Nanobody edits against a DUF4192 family protein

An isoleucine at the start of a helix, just past a short strand, is the landmark of this site on the DUF4192 family protein from Micromonospora globbae. Every effect on binding described here came from a calculated interface score rather than an experiment, and the structures were computed too.

Target sequence, possibly one domain of the protein: MTHNQPARLPVTSISDLLAAVPYLLGFHPADSLVTIGITGHRITVAARTDLPAPATIPDWAPRAARQHLALLRNVDATTAILIGYGPATTVTPVIDAITPPLHAAGITIVDTLHVTDGRYHSATR

Starting nanobody: QVQLVESGGGLVQAGGSLRLSCAASGSISSFDNAGWYRQAPGKQRELVAAIVSYELILYADSVKGRFTLSRDNAKNTVYLQMNSLKPEDTAVYYCNVRSGADYWGQGTQVTVSS

Predicted complex (target, then binder):
């Protein structure tokens, strides 16, 4: 189902990055958390998961972090960008919960992007 | 322990230029993940420009083509050259270095008047 293939695109802006995601995935993400791995001059979609229900976030976050970390390691990435697709009220708590365990595992998260209704904003953690 | 000191902010008219500098003190392993972020009043802090790998730089769309991020590894310093400044660039600009731990400067104010 996923198309998590490495890409060698010259990403120089946030819009260029976001335009590459559906191409790399093979579909347009919705209600999802996407983790972009960065290795050298290449990017890849290392992981995509559905946004969890809010009540499940405490149990979900450590499991999701382990999965995303393993996928980042499969592509040799220690630098990442997180992209939440959905309303800020659903995206923000998910990103806040997954960020600390990824950081503790040595992942550098350069930016966190919230994508809603075809627009994005950067919300650096 | 690393401390970051930003400098180069100030008041400038629209169309003008500023160069921000961020000097790191103490021992750091590299500037491979360093950049500039900004926060305007009432808004969240956002990425302006960051080194995301040793030669790949990511820019916010609003600044691409006007701002240039560079580094001087011998001086442990990153720079942000800001050209063609606009009033919407008004913000506190923060330097960030992610090298083992997450280090932030105290911020430098940039104000662009119309």
């Amino acid at each position: 189902m996923t198309h998590n293939q490495p890409a060698r695109l010259p990403v120089t802006s946030i819009s260029d990055l976001l335009a590459a995601v559906p191409y790399l995935l093979g579909f347009h993400p919705a209600d999802s958390l996407v983790t972009i791995g960065i290795t050298g001059h290449r990017i890849t979609v290392a992981a995509r998961t559905d946004l969890p229900a809010p009540a499940t976030i405490p149990d979900w976050a450590p499991r999701a972090a382990r999965q995303h970390l393993a996928l980042l390691r499969n592509v040799d990435a220690t630098t990442a960008i997180l992209i939440g697709y959905g309303p800020a009220t659903t995206v923000t708590p998910v990103i806040d919960a997954i960020t600390p365990p990824l950081h503790a595992a040595g992942i550098t998260i350069v930016d966190t992007l919230h994508v809603t209704d075809g627009r994005y904003h950067s919300a650096t953690r | 322990q690393v401390q970051l000191v930003e400098s180069g902010g100030g008041l400038v008219q629209a169309g003008g230029s500023l160069r921000l500098s961020c000097a790191a003190s103490g021992s750091i392993s590299s500037f491979d993940n360093a950049g500039w972020y900004r926060q305007a009043p009432g808004k969240q802090r956002e990425l302006v420009a960051a080194i995301v790998s040793y030669e790949l730089i990511l820019y916010a769309d609003s600044v691409k083509g006007r701002f240039t991020l560079s580094r001087d590894n011998a001086k442990n310093t990153v720079y942000l050259q800001m050209n063609s400044l606009k009033p919407e660039d008004t913000a506190v600009y923060y330097c960030n270095v992610r090298s083992g731990a997450d280090y932030w400067g105290q911020g430098t104010q940039v104000t662009v008047s119309s």

Numbering runs sequentially along each chain, without an antibody scheme. In the starting model, the nanobody's CDR2 lay along the target's Thr12 to Ile14 and reached Ile38, Gly40 and His41. CDR1 and CDR3 met the target around Thr108, while the framework touched its Ser15, Asp16 and C-terminal stretch. Each candidate was built on the running best, initially this design, and compared with it.

The candidate L58I+G100S+D102S had lower predicted affinity. In CDR2, the binder's Leu58 had rested against the target's Ser13 and Ile14, whereas isoleucine met Thr12 and Ile14. In CDR3, neither new serine held a contact, where Gly100 had made none and Asp102 had only grazed the target. The binder's Arg98 also lost its hydrogen bond to the backbone of the target's Ile109. No edit could be singled out, and none was kept.

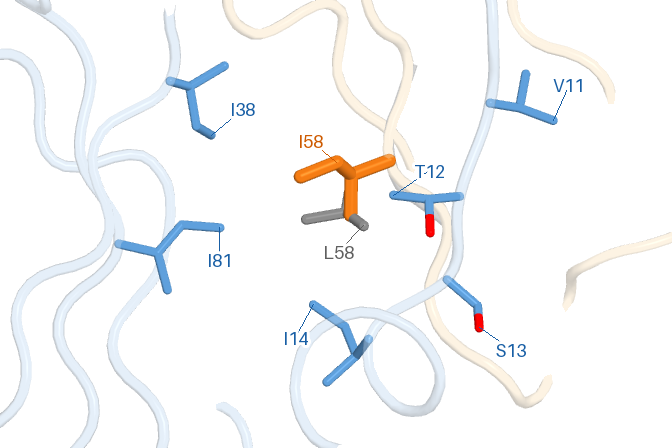
L58I beside the target's Thr12, Ser13 and Ile14, with the old side chain gray, the new one orange and target residues blue. Throughout, dashed lines are the polar contacts of just the one model drawn; some don't hold up in repeat predictions, and the text doesn't count them.

With Y54F+I57L in CDR2 and R98Y in CDR3, in a single candidate, predicted affinity fell sharply. The binder's Tyr54 had touched the target's Gly40, Ile57 had brushed Val11 and Thr12, and Arg98 had lain against Thr108 while bonding to the Ile109 backbone. The variant could not be placed reliably, so its contacts and the edit responsible remained unknown.

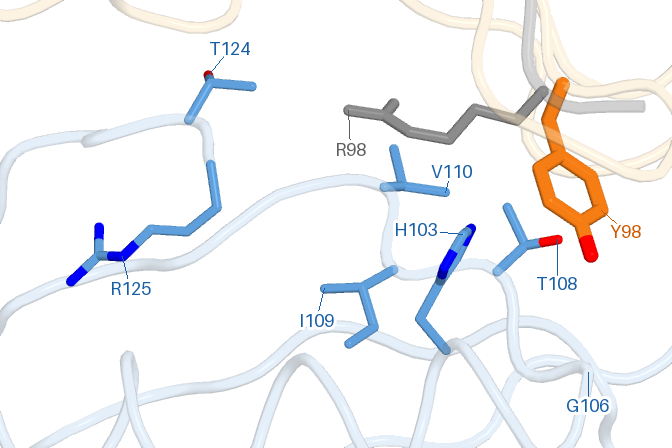
R98Y laid onto the earlier design's pose, near the target's Thr108, Ile109 and Val110.

V52I, in CDR2, was predicted to boost binding. Both valine and isoleucine sat against the target's Ile38 and Val110. With the partners unchanged, the extra carbon probably filled the space between these hydrophobic side chains more completely. This candidate became the running best.

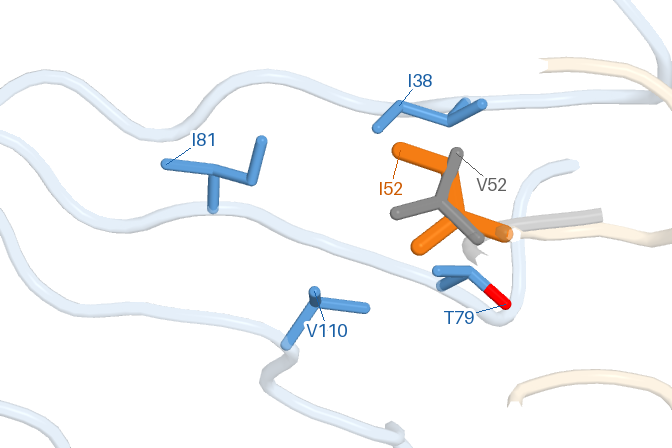
V52I among the target's Ile38, Thr79, Ile81 and Val110.

The CDR2 candidate I51L+I52Y+I57G scored far below the running best. Leucine at 51 lost the contact with the target's Leu9. Tyrosine at 52 left Ile38, kept Val110, and reached Ile81 and Asp111, hydrogen-bonding to the latter. The binder's Ile57 had touched Leu9 and Val11 and paired its backbone with Pro10 and Thr12, but glycine hardly reached that stretch. The whole pose shifted. Aromatic bulk and lost backbone pairing were both plausible causes, though neither was tested alone.

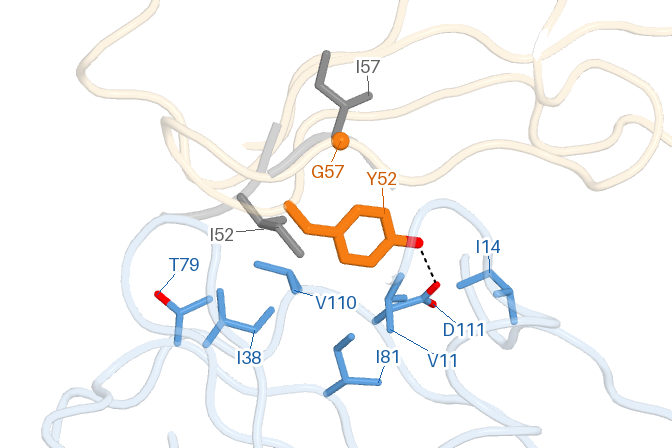
I52Y and I57G with the target's Val11, Ile38, Ile81, Val110 and Asp111.

Predicted affinity rose with N33L+R98K+S99G. In CDR1, the binder's Asn33 had hydrogen-bonded to the target's Thr79 and touched Thr108; leucine instead settled against Val110, a suitably hydrophobic partner. In CDR3, lysine at 98 kept arginine's contact with Thr108 but lost its contact and backbone bond with Val110. Glycine at 99 skimmed Thr108, where serine had held no contact. The binder's Asp32 also gained a hydrogen bond to Thr108, and its Arg45 came against Thr124. The edits shared the credit and entered the running best together.

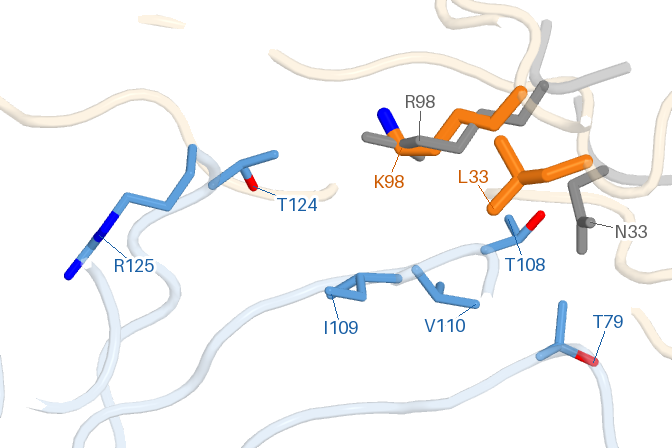
R98K and N33L near the target's Thr79, Thr108, Ile109 and Val110.

S53G, in CDR2, was predicted to diminish binding greatly. Serine had only grazed the target's Thr79, glycine made no lasting contact, and the binder's Arg45 came away from Thr124. These small changes hardly explained so large a drop, although glycine may have loosened the loop.

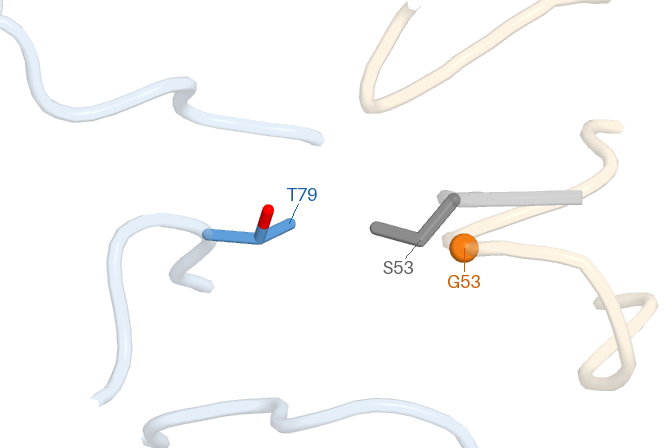
S53G beside the target's Thr79.

For E55L, also in CDR2, predicted affinity was much lower. Leucine touched the target's Gly40 just as glutamate had, but the binder's Leu58 lost Leu17 and its Arg45 lost Thr124. A polar side chain may be better suited beside this target loop, though the local contacts did not show why.

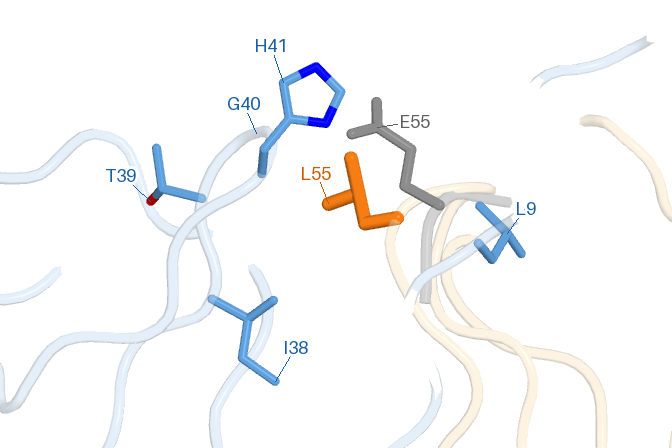
E55L beside the target's Thr39, Gly40 and His41.

The candidate Y54G was inferior by the score. Tyrosine and glycine at this CDR2 position both made only glancing contact with the target's Leu9. However, the binder's Leu56 lost Thr12 and His41, and its Arg45 again lost Thr124. The tyrosine may have mattered mainly by supporting the loop's shape.

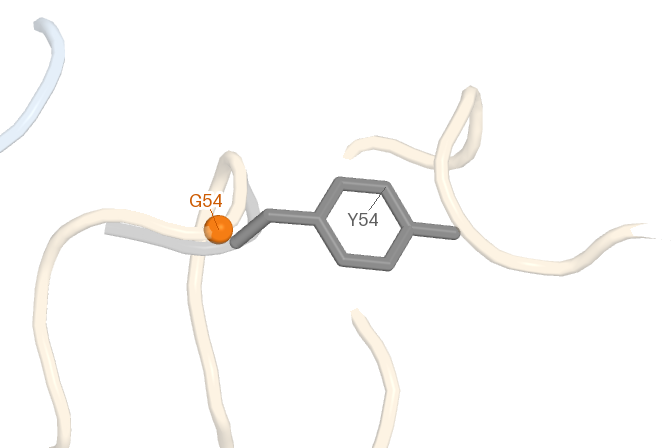
Y54G, with no target residue close enough to be drawn.

Y59D, in CDR2, made predicted affinity fall steeply. The binder's Tyr59 had lain against the target's Val11 while its backbone hydrogen-bonded to those of Thr12 and Ile14. No dependable model of the aspartate complex emerged. A short, charged side chain would cover valine poorly, and aspartate also tends to disfavor the extended backbone used in such pairing.

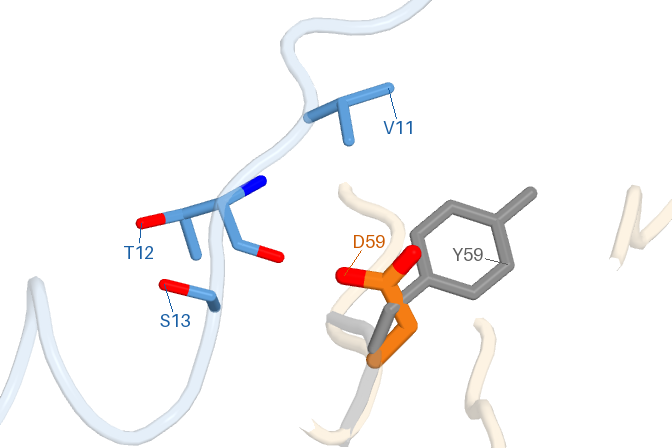
Y59D laid onto the earlier design's pose, beside the target's Val11, Thr12 and Ser13.

The CDR2 candidate L58N scored far below the running best. The binder's Leu58 had by then been nestled against the target's Thr12, Ser13, Ile14 and Leu17, and with asparagine the binding position became uncertain. Since the two side chains are similar in size, the likely problem was a polar amide facing the hydrophobic Ile14 and Leu17.

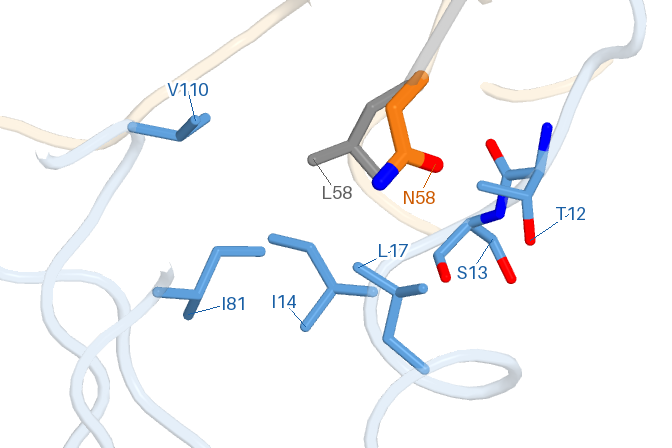
L58N laid onto the earlier design's pose, near the target's Ser13, Ile14 and Leu17.

Predicted affinity was far lower with L58G. Glycine removed the side chain that had covered the target's Ile14 and Leu17, and again no trustworthy complex was obtained. This suggested that the patch needed to be filled, and that merely avoiding a polar side chain was not enough.

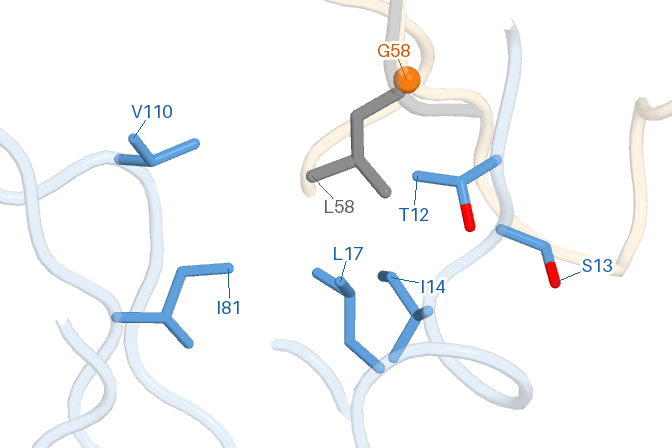
L58G laid onto the earlier design's pose, near the target's Ser13, Ile14 and Leu17.

I52M, in CDR2, was markedly inferior by the score. Isoleucine had touched the target's Ile38, Thr79 and Val110, while methionine retained only Val110. The loop's other contacts changed too: the binder's Tyr54 gained Gly40 and His41, while Glu55 lost Gly40 and Leu56 lost Pro10. Shape evidently mattered alongside hydrophobicity, with a compact, branched side chain apparently fitting better than a long, flexible one.

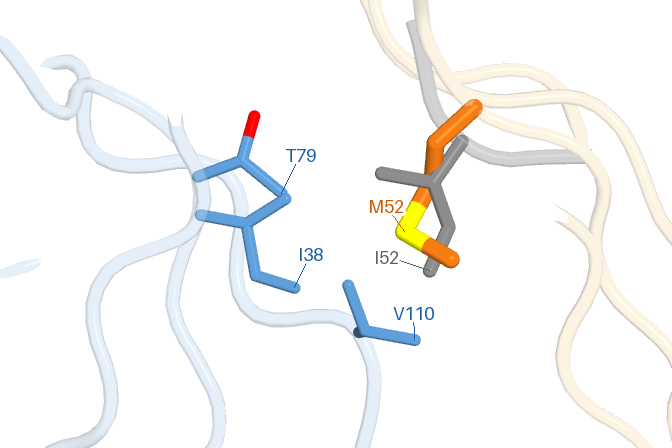
I52M among the target's Ile38, Thr79 and Val110.

L58D was predicted to diminish binding severely. As with asparagine and glycine, the variant could not be positioned with confidence. Replacing leucine here would put a negative charge against the target's Ile14 and Leu17, where burying it would probably be costly.

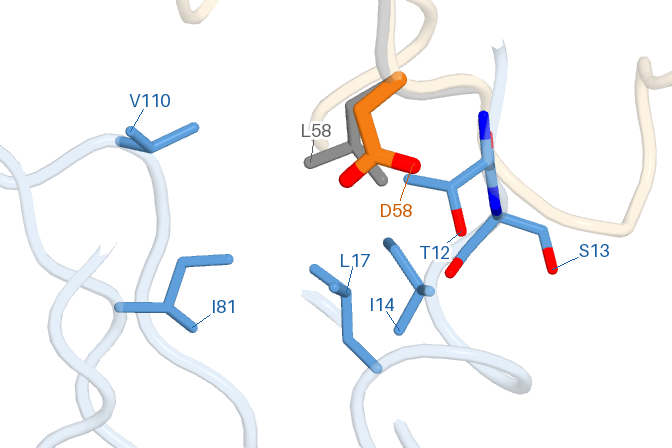
L58D laid onto the earlier design's pose, near the target's Ser13, Ile14 and Leu17.

The CDR2 candidate S53N scored above the running best. Where serine had scarcely reached the target's Thr79, asparagine hydrogen-bonded to it, rested against Gly40 and bonded to the Gly40 backbone. The longer amide side chain apparently bridged these polar groups, outweighing a lost hydrogen bond between the binder's Asp61 and the target's Ser13. The edit was carried forward.

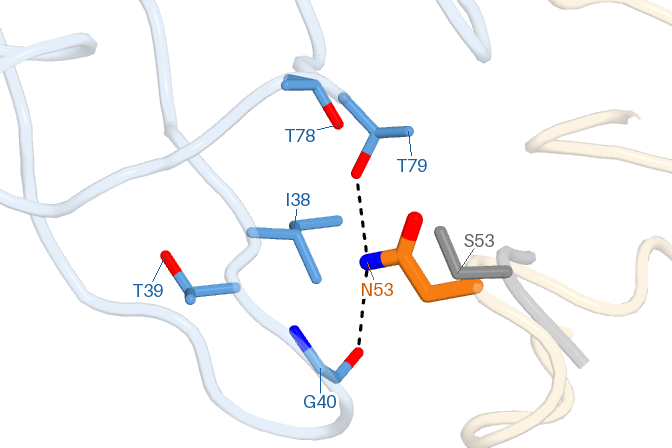
S53N with the target's Ile38, Gly40 and Thr79.

Y59L left predicted affinity about the same. Leucine preserved both the contact with the target's Val11 and the backbone pairing with Thr12 and Ile14, although the binder's Leu58 lost Leu17. Set beside the aspartate result, this suggested that position 59 needed hydrophobic bulk but not necessarily a ring. The running best kept tyrosine.

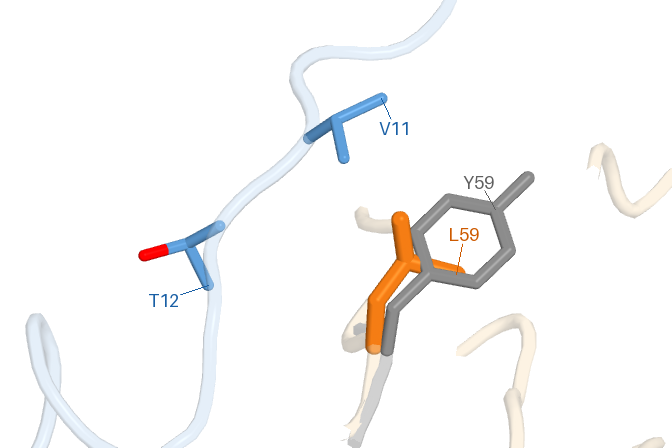
Y59L beside the target's Val11 and Thr12.

The CDR1 candidate L33V scored level with the running best. Valine retained leucine's contact with the target's Val110 and added Thr108, which the binder's Asp32 no longer lay against. Other gains and losses in CDR2 appeared to balance. Either aliphatic side chain seemed adequate, and leucine stayed.

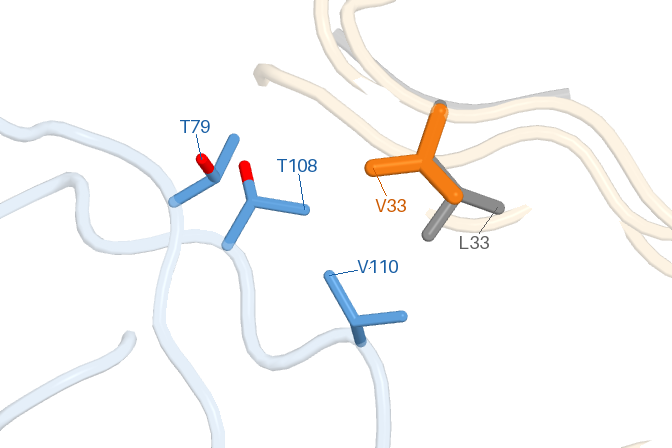
L33V near the target's Thr79, Thr108 and Val110.

With D32T, in CDR1, predicted affinity was essentially unchanged. Threonine kept aspartate's hydrogen bond to the target's Thr108 but gave up its close fit against Thr79 and Thr108, while the binder's Leu33 gained contact with Thr108. A neutral hydrogen-bonding group seemed to serve as well as a charged one. The edit was not adopted.

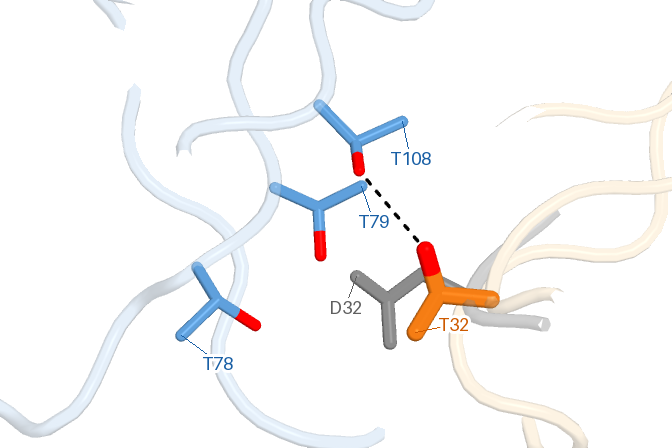
D32T near the target's Thr78, Thr79 and Thr108.

For L33D, predicted affinity fell. Aspartate touched the target's Thr108 instead of Val110, and the binder's neighboring Asp32 lost its contacts with Thr79 and Thr108, including the hydrogen bond. Losing the hydrophobic partner for Val110 and placing two negative charges side by side could both have contributed.

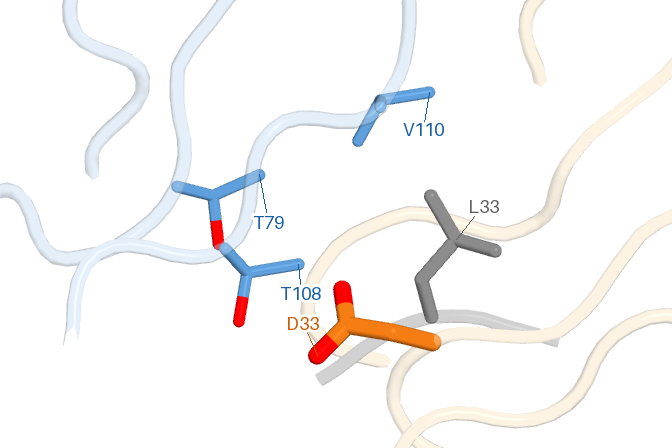
L33D near the target's Thr79, Thr108 and Val110.

The overall best design carried N33L+V52I+S53N+R98K+S99G. Its predicted affinity was far higher than that of the starting nanobody, and its interface was modelled with confidence.

Final sequence: QVQLVESGGGLVQAGGSLRLSCAASGSISSFDLAGWYRQAPGKQRELVAAIINYELILYADSVKGRFTLSRDNAKNTVYLQMNSLKPEDTAVYYCNVKGGADYWGQGTQVTVSS

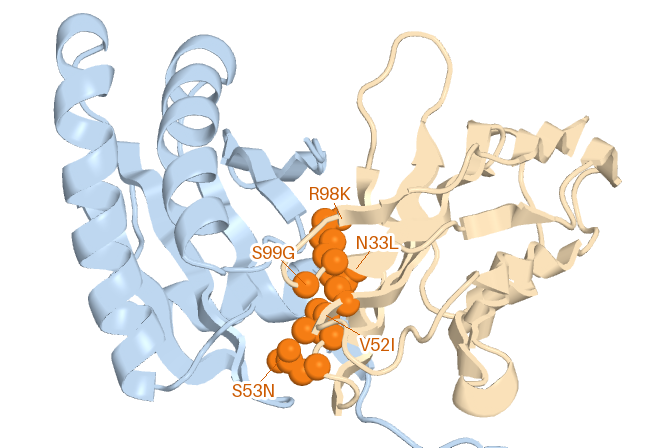
The whole final complex, with the target pale blue, the binder pale orange and side chains that differ from the start as orange spheres.

Overall, the predictions favored a CDR2 whose backbone paired with the target's Pro10, Thr12 and Ile14 through binder positions 57 and 59. They favored leucine at 58 to cover Ile14 and Leu17, tyrosine or leucine at 59 beside Val11, isoleucine at 52 between Ile38 and Val110, and leucine or valine at 33 against Val110. Polar side chains were preferred nearby: asparagine at 53 to bridge Gly40 and Thr79, glutamate at 55 beside Gly40 and His41, and aspartate or threonine at 32 to bond with Thr108. The framework contacts, including the binder's Asp61 with the target's Ser15 and Tyr120 and its Lys64 salt bridge to Asp16, persisted but were never tested by an edit.

The predictions disfavored aspartate at binder positions 33, 58 and 59, asparagine at 58, methionine at 52, leucine at 55, and glycine at 53, 54 or 58, even where the replaced side chain had made little direct contact.